Antibody Fv design against a copper amine oxidase-like N-terminal domain

This site posed the problem of binding an acidic surface made mostly of loops. Its carboxylates and exposed backbone groups needed polar partners to replace the water they would lose, while much of its nonpolar surface came from small alanines and glycines. The target was a copper amine oxidase-like N-terminal domain-containing protein from Streptosporangiaceae, possibly a single domain of it. Every structure and binding effect described here was computed, not measured.

Target sequence: MASGVYLPTMEDILDATGLALAWDAEDHQAALYNATRASAANYNGDTAYSSTNEIVGTGYDAGGELLATTAFTRPGSGLMKFSSAAVQWEGSTLSGVAHIDVYAAAVAGDPLMFGVTISPVNTSDGTLLVTPHSNGLVTFDLTP

Starting Fv: VH: EVQLVESGGGLVQPKGSLKLSCAASGFTFEHSNMNWVRQAPGKGLEWVARIELEDRGGVTYYADSVKDRFTISRDDSQSMLYLQMNNLKTEDTAMYYCVRRTFHYWGQGTSVTVSS VL: DIQMTQSPASLSASVGETVTITCRASGNIINKLAWFQQKQGKSPQLLVYNANNLLDGVPSRFSGSGSGTQYSLKINSLQPEDFGSYYCQHKYNLPYTFGGGTKLEIK

In silico complex, binder last:
């Protein structure tokens, strides 16, 4: 599975006794990973941020970058949209970036929200820029 | 909720020692690089020290003003950050803040006064 | 080490005015600059990171701008809760040095 929403976190949010996680909170972080994480990501079972296979390089700090201007909105019939401002790693020298996890860094357990797998990219004293699509980072389609 | 609670401040004589503690809760402490920042009375902010994840080697960094006198450490099993301060000088008098990697969560601070 | 020169050191303004605080870095910090607000007796609070990313919950009358060695925090239409001290900080490399601060006081 290349990209997806982590089901254990979604289950805990929707459970009456589960996780109190606001998708539009400003505490969420985007962390970068290599291709080993990209192929091993388990959207049915992975629960929390891990530094395993996280990118190491100049301009990248373990745990990643804060998401700014997060929003969870209703863009149209049956749809929910999660979005944020673009996130970037300036002045970076990174190798083999192939996966992005977004997690709730201010919630106990650092629960994983969703992941995005990309074709591997490098930077050499440059900028890695992640720009949300106009449809957001995640769309929930609840249409019948 | 993220909380950082410092303790261990007090009055100490020059050349004395003091160990500050910071209790962390509301996040997985072992997944975060941590910092100490200080503020002398009526003065600005000064970054003091940083410690990285144990998974990344637990590397430590210090401001030149405190290098070789202060030691930052962490106990991930207890979610505790520490600052051992040795050979204290009057210019070390400050409020000491425990600060999470992104600088978005700060503790309330613990006061250290170095005075004869 | 990169030094941060913050100006002005103090500023008096009335509610409703627009103010600008500046920081100059001694070397290029490639937008790795944060702004903090500190109320008297309280811990600093992050307002802006990476030069222009406004932390959620911070009113939109605050904005950060700049690049290279020159950065600014602008506060439009000042409110009573905006008075206090402001600090810039770079996170380009260690040490993460702060500007000297700006005390914003009501006129």
């Amino acid at each position: 599975m290349a990209s997806g929403v982590y089901l254990p976190t979604m289950e805990d949010i929707l459970d009456a006794t589960g996780l109190a996680l606001a998708w539009d909170a400003e505490d969420h972080q985007a962390a970068l990973y290599n291709a080993t994480r990209a192929s091993a990501a388990n959207y049915n079972g992975d629960t929390a941020y891990s530094s395993t296979n996280e990118i190491v390089g100049t301009g990248y700090d373990a745990g990643g970058e804060l998401l700014a201007t997060t929003a969870f909105t209703r863009p149209g019939s049956g749809l929910m949209k999660f979005s944020s401002a673009a996130v970037q790693w300036e002045g970076s020298t990174l190798s083999g970036v192939a996966h992005i996890d977004v997690y709730a860094a201010a919630v106990a357990g650092d629960p994983l929200m969703f992941g995005v797998t990309i074709s591997p990219v490098n930077t050499s004293d440059g900028t890695l820029l992640v720009t949300p699509h106009s449809n957001g980072l995640v769309t929930f389609d609840l249409t019948p | 909720e993220v909380q950082l609670v410092e303790s261990g401040g007090g009055l100490v004589q020059p050349k004395g020692s003091l160990k500050l503690s910071c209790a962390a809760s509301g996040f997985t402490f072992e997944h975060s690089n941590m910092n100490w920042v200080r503020q002398a009375p009526g003065k600005g902010l000064e970054w003091v020290a940083r410690i990285e994840l144990e998974d990344r080697g637990g590397v430590t960094y210090y401001a030149d003003s405190v290098k070789d006198r202060f030691t930052i450490s962490r106990d991930d099993s207890q979610s505790m950050l520490y600052l051992q301060m040795n050979n204290l000088k009057t210019e070390d008098t400050a409020m000491y803040y425990c600060v999470r990697r992104t600088f978005h969560y700060w503790g309330q601070g613990t006061s250290v006064t170095v005075s004869s | 080490d990169i030094q941060m020169t913050q100006s002005p050191a103090s500023l008096s303004a009335s509610v409703g005015e627009t103010v600008t605080i500046t920081c100059r870095a001694s070397g290029n910090i490639i937008n790795k600059l944060a702004w903090f607000q500190q109320k008297q007796g309280k811990s600093p609070q992050l307002l802006v990171y990476n030069a222009n990313n406004l932390l959620d919950g911070v009113p939109s009358r605050f904005s950060g701008s700049g690049s290279g060695t020159q950065y600014s925090l602008k506060i439009n239409s000042l409110q009573p809760e905006d008075f206090g001290s402001y600090y810039c900080q770079h996170k380009y490399n260690l040490p993460y040095t702060f500007g000297g601060g700006t005390k914003l006081e009501i006129k």

H: and L: mark the antibody's heavy and light chains, each numbered sequentially, and residues without a prefix belong to the target. In the starting model, H:Asn33, H:Arg50 and H:Arg101 converged on Asp61, H:Arg56 paired with Glu54, and CDR-H3 also reached Asp27. The light chain met Glu90, Glu26 and the stretch from Glu65 to Ala68. Each round was compared with the parent, the best design up to that point.

Round 1. H:L53Y with H:R101W seemed, in the prediction, to hurt binding badly. H:Leu53 had rested against Ala62. H:Arg101 had formed a salt bridge with Asp61 and hydrogen bonds to Gln29 and the backbone of Ala62 and Gly64. The variant could not be placed reliably. Tryptophan lacks arginine's charge and array of donors, a plausible cause, though the bulkier tyrosine may have contributed.

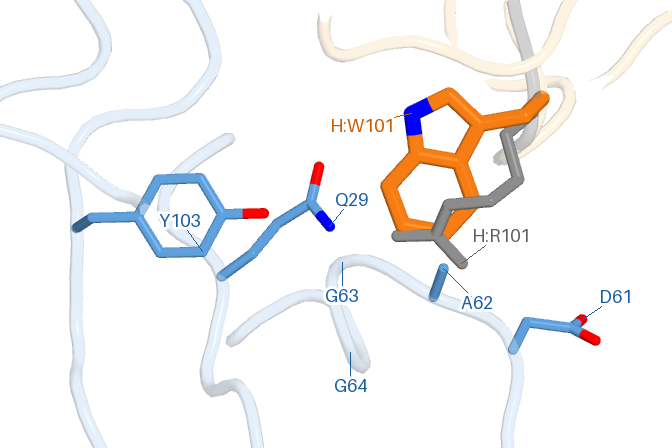
H:R101W is shown near Gln29, Asp61 and Ala62 to Gly64, with the old side chain gray, the new one orange and target residues blue. The close-ups each come from a single predicted structure, whose polar contacts are dashed; only those that persist from model to model count as bonds in the text.

Round 2. H:T28I with H:R100M was predicted to be strongly affinity-reducing. H:Thr28 had hydrogen-bonded to the backbone of Gly109, and H:Arg100 to that of Ala105. Both replacements were nonpolar, and methionine also removed a positive charge facing an acidic target. No dependable complex emerged to show which loss mattered.

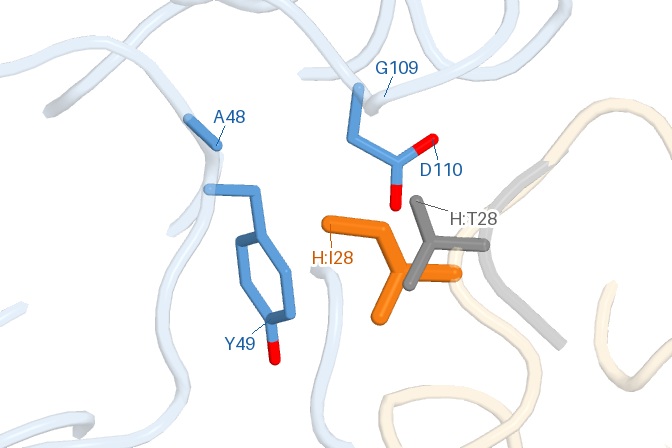
H:T28I is shown with Ala48, Tyr49, Gly109 and Asp110.

Round 3. H:D55E with L:L55Y was a probable wash in the model, so the parent stayed. The longer H:Glu55 kept the hydrogen bond to Ser51. L:Leu55 had only grazed Glu26, whereas tyrosine hydrogen-bonded to Asp27. H:Arg56 gained a bond to the Glu54 backbone, but H:Arg101 lost its packing on Asp61 and H:Thr102 its packing on Leu66. Gains and losses may have cancelled.

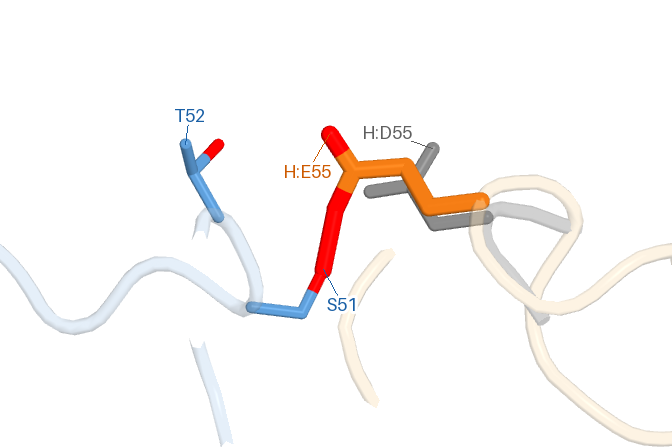
H:D55E is shown with Ser51 and Thr52.

Round 4. The model estimated that H:R56F with H:R101Y greatly diminished binding. H:Arg56 had paired with Glu54, bonded to the Ile55 backbone and lain against Val56 and Ala62. The variant's placement was uncertain. Aromatic rings could offer packing but neither the Glu54 nor the Asp61 salt bridge. As in round 1, H:Arg101 was not changed alone, so its share remained unknown.

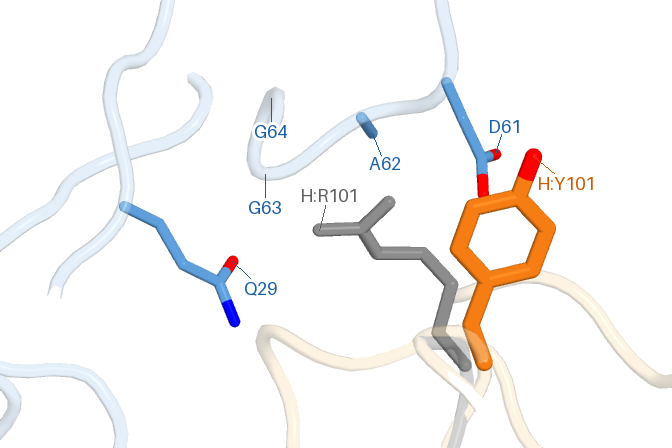
H:R101Y, laid onto the parent's pose, is shown with Gln29 and Asp61 to Gly64.

Round 5. H:N33T with L:N31L appeared to hurt predicted binding severely. The asparagines had donated hydrogen bonds to Asp61 and Glu90, respectively, and without them no convincing arrangement was found. Threonine has a shorter reach and leucine has no side-chain donor, so either carboxylate may have been left short of a partner.

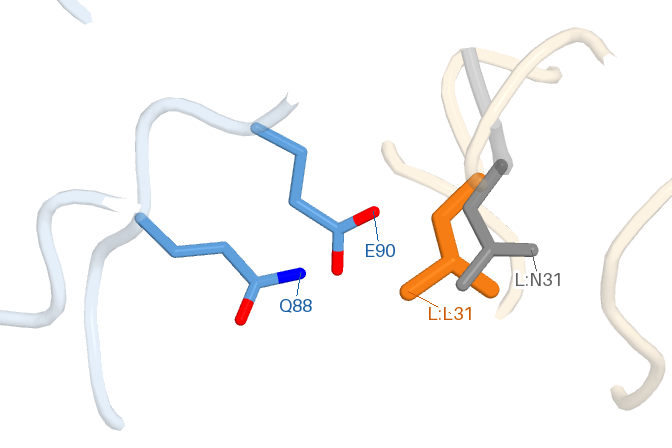
L:N31L is shown with Gln88 and Glu90.

Round 6. H:T28P with H:D55S was computed to be sharply affinity-reducing. The original residues had bonded to the Gly109 backbone and to Ser51, and the variant had no trustworthy binding mode. Proline removes a backbone NH and constrains the loop, while serine might not span the distance to Ser51. Either could have been responsible.

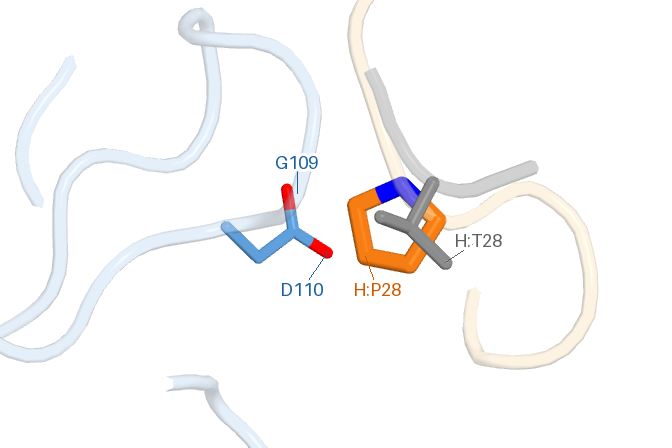
H:T28P, laid onto the parent's pose, is shown with Gly109 and Asp110.

Round 7. L:N50Q with L:L54Y was a predicted improvement and became the parent. L:Asn50 had hydrogen-bonded to Glu65, whereas glutamine, longer by a methylene, reached the Gln88 backbone. L:Leu54 had brushed Glu26 and Ala68, and tyrosine lay just as lightly against Ala68 and Thr69. The new backbone bond was the more visible change, but the two substitutions were not separated.

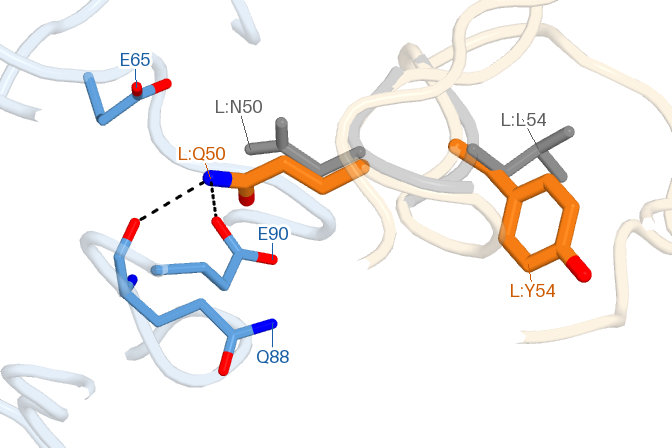
L:N50Q and L:L54Y are shown with Glu65, Gln88 and Glu90.

Round 8. H:T28V with H:D55Y diminished binding greatly by the model's estimate. In this parent, H:Thr28 packed against Asp110 and H:Asp55 still bonded to Ser51. The variant's position could not be established. Valine keeps threonine's shape without its hydroxyl, so replacing a small acid with a large ring looked the more disruptive change, though that was only an inference.

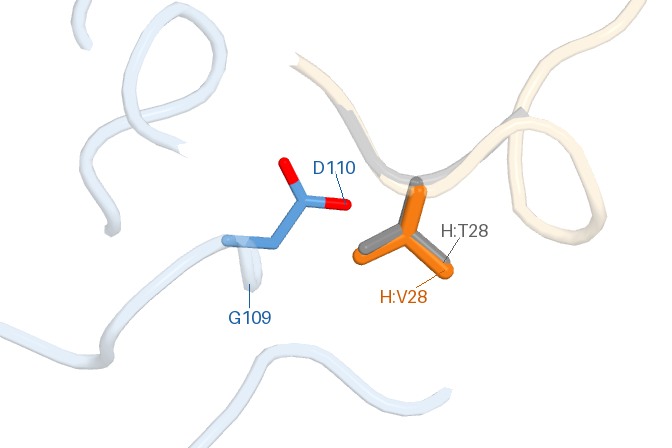
H:T28V is shown with Gly109 and Asp110.

Round 9. L:I30T with L:Y54V seemed to hurt binding in the prediction. L:Ile30 had packed on Glu90, while the smaller threonine lay against Gly91 instead. Valine lost the light touch of L:Tyr54 on Ala68 and Thr69. H:Tyr105 also stopped packing on Asp27, and L:Asp56 lost its backbone bond to Glu26, suggesting that the smaller side chains loosened the fit beyond their own positions.

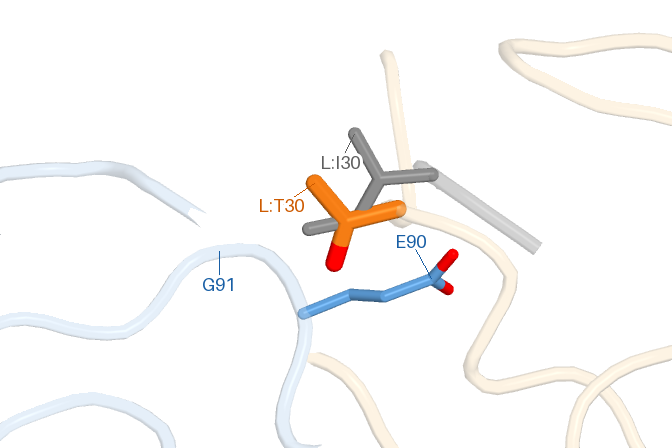
L:I30T is shown with Glu90 and Gly91.

Round 10. H:Y105N with L:Y49F was predicted to be affinity-neutral and was not kept. H:Tyr105 had bonded to Asp27 and packed on it and Ala106, whereas asparagine made no lasting contact. L:Phe49 retained the packing on Leu66 and Ala68 but lacked tyrosine's hydrogen bonds to their backbone. The bonds from H:His31 to Asp110 and from H:His104 to Asp27 also disappeared, as did H:Arg101's packing on Asp61. The contacts did not explain why these losses were tolerated.

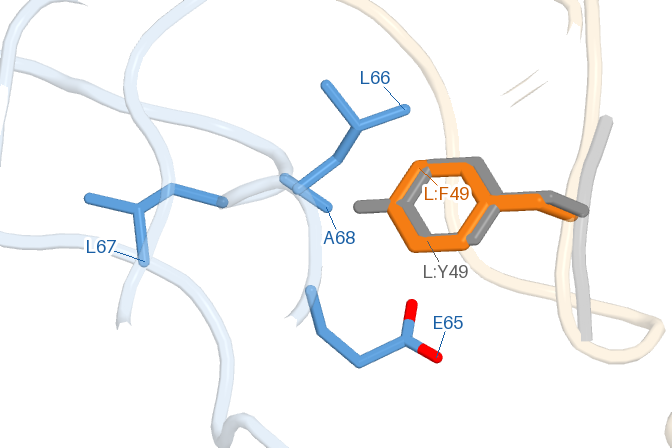
L:Y49F is shown with Glu65 to Ala68.

Round 11. H:H31N with L:L55I was a probable improvement in the model and was carried forward. H:Asn31 packed on the target's Tyr49 and bonded to Asp110, as histidine had. L:Leu55 had packed on Glu26, while isoleucine only skimmed Leu66, and L:Asp56 lost its backbone bond to Glu26. No added interaction accounted for the gain.

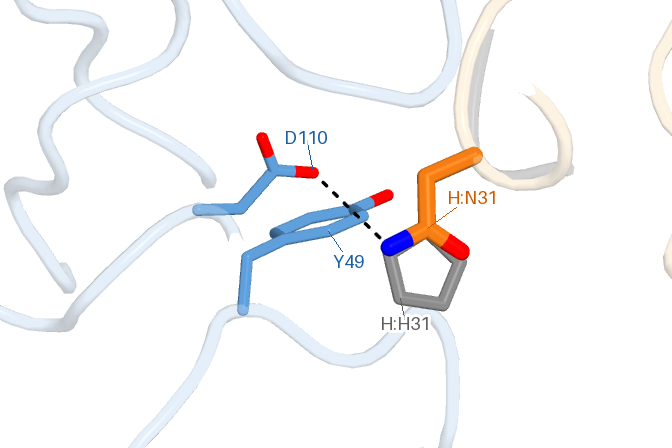
H:H31N is shown with the target's Tyr49 and Asp110.

Round 12. The model estimated that H:Y105L with L:Y49S cut binding drastically. The tyrosines had engaged Asp27 and Ala106, and Leu66 and Ala68, respectively, and the variant could not be positioned with confidence. Round 10 had tolerated losing the H:Tyr105 ring while phenylalanine stood at L:49. That pointed to the ring at L:49 as important, although leucine at H:105 could have brought its own penalty.

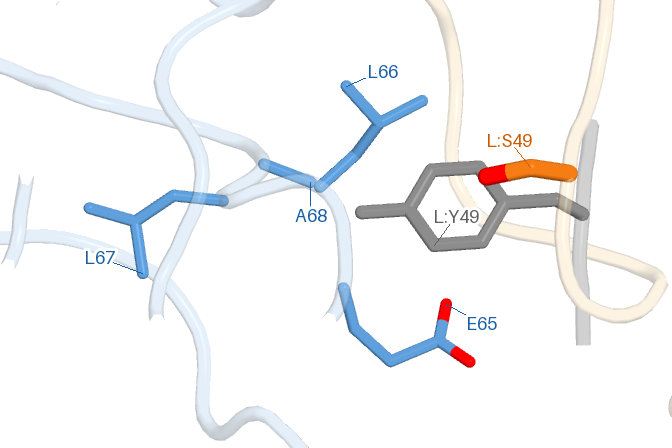
L:Y49S is shown with Glu65 to Ala68.

Round 13. H:F27R with H:R50N looked very harmful to predicted binding. H:Phe27 had made only glancing contacts with Ala105, Val107, Ala108 and Asp110, while H:Arg50 had formed a salt bridge with Asp61. No reliable complex resulted. Asparagine could not supply that charge, and arginine at H:27 may have disturbed CDR-H1, where this phenylalanine commonly packs inward.

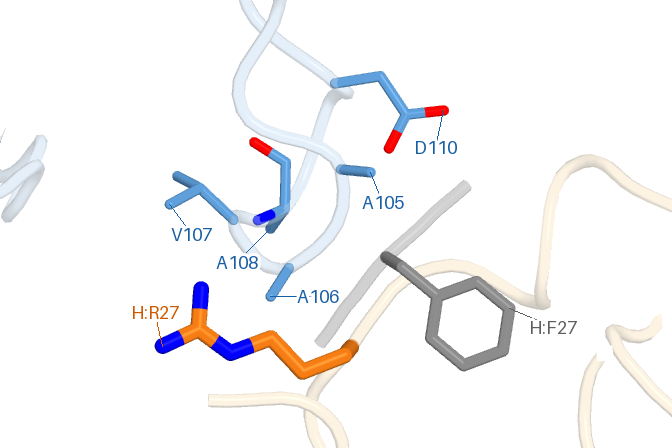
H:F27R, laid onto the parent's pose, is shown with Ala105 to Ala108 and Asp110.

Round 14. H:T28I with H:H104F was affinity-neutral by computation, leaving the parent in place. H:Ile28 kept threonine's backbone bond to Asp110 and added packing on Gly109 and Asp110. H:Phe104 packed on Glu26 and Asp27 like histidine, but without its bond to Asp27. H:Tyr105 also lost its bond to Asp27, which gained a salt bridge with H:Arg100, perhaps in compensation. Tolerance of isoleucine here shifted suspicion for round 2 toward H:R100M, though the parents differed.

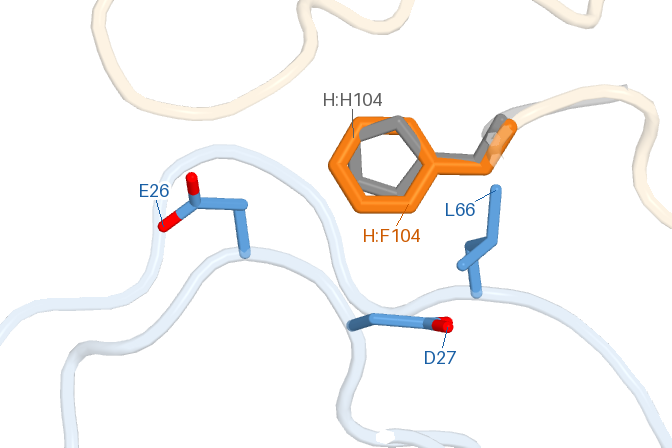
H:H104F is shown with Glu26, Asp27 and Leu66.

Round 15. H:T28E with H:L53E was a predicted impairment. H:Glu28 traded the backbone bond to Asp110 for a bond to the Gly109 backbone and packed on both residues. H:Leu53 had grazed Ser51 and Ala62, and glutamate grazed only Ala62. H:Arg101 gained a bond to Tyr103 but lost its salt bridge and packing with Asp61, and H:Asn33 let go of Asp61 too. Extra negative charge against an acidic surface may have unsettled that network.

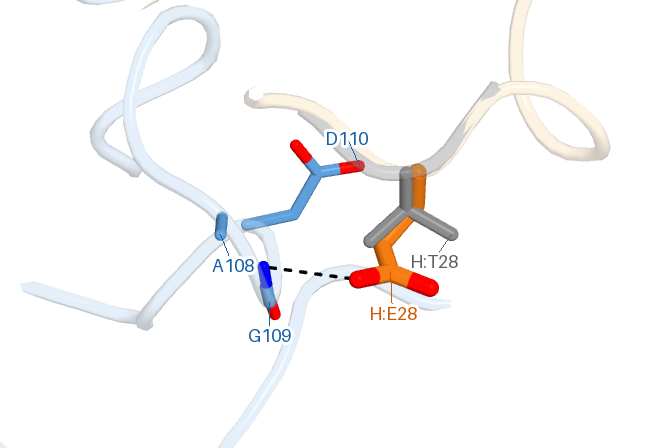
H:T28E is shown with Ala108, Gly109 and Asp110.

Round 16. The model estimated that L:Y49F with L:D56N boosted binding, and both were kept. Phenylalanine again preserved the packing on Leu66 and Ala68 without the hydroxyl's bonds. L:Asp56 had packed on Glu26 and bonded to Thr70 and the backbone of Thr69 and Thr70. Asparagine gave up the packing, kept those bonds and added one to the Asp24 backbone. Exchanging a carboxylate for an amide plausibly eased repulsion and supplied a donor, though neither substitution was tested alone.

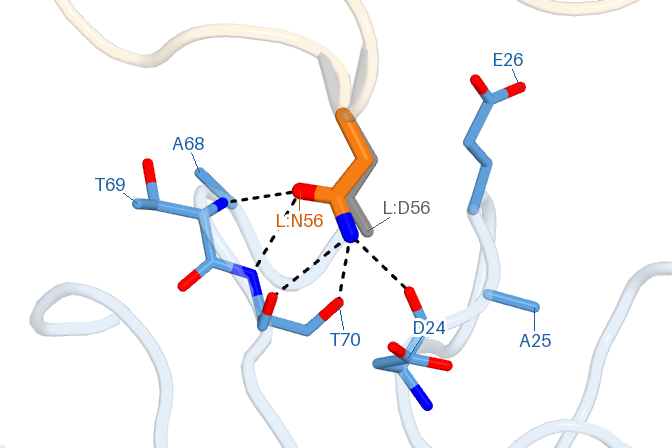
L:D56N is shown with Asp24 to Glu26 and Ala68 to Thr70.

The round 16 design was the best overall, with a confidently modelled interface and predicted binding far better than the start. It carried H:H31N, L:Y49F, L:N50Q, L:L54Y, L:L55I and L:D56N.

Final Fv: VH: EVQLVESGGGLVQPKGSLKLSCAASGFTFENSNMNWVRQAPGKGLEWVARIELEDRGGVTYYADSVKDRFTISRDDSQSMLYLQMNNLKTEDTAMYYCVRRTFHYWGQGTSVTVSS VL: DIQMTQSPASLSASVGETVTITCRASGNIINKLAWFQQKQGKSPQLLVFQANNYINGVPSRFSGSGSGTQYSLKINSLQPEDFGSYYCQHKYNLPYTFGGGTKLEIK

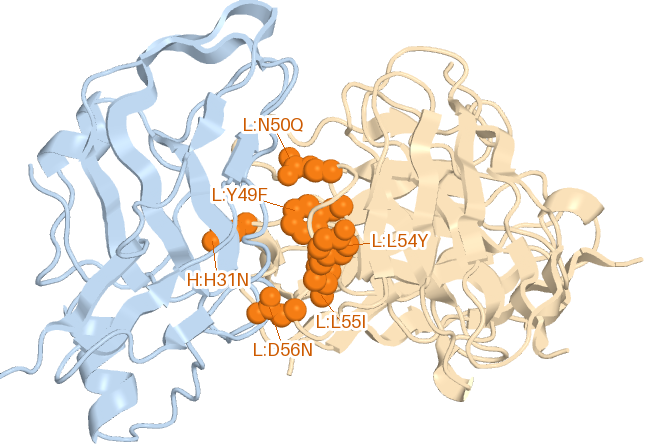
The final complex is shown with the target pale blue, the binder pale orange and the side chains that differ from the start as orange spheres.

Because substitutions came in pairs, the preferences at single positions remained inferences. The predictions favored keeping the heavy chain's charged and polar core: H:Arg50, H:Arg101 and H:Asn33 around Asp61, H:Arg56 at Glu54, and H:Arg100 at the Ala105 backbone. Every variant that replaced one of these fared far worse. An acid at H:55 appeared to suit Ser51, and H:Leu53 provided modest nonpolar contact with Ala62.

Elsewhere, the predictions favored neutral amides: H:Asn31 at the target's Tyr49, L:Gln50 at Gln88 and Glu90, and L:Asn56 at Asp24, Thr69 and Thr70. They favored an aromatic ring at L:49 over Leu66 and Ala68, with no need for its hydroxyl, and retained bulk at L:30 and L:54. H:28, H:104 and H:105 each tolerated some change. The changes to avoid, on these predictions, were trading the interface arginines for uncharged residues, removing the donors to Asp61 and Glu90, shrinking L:49, and adding carboxylates against an already acidic surface.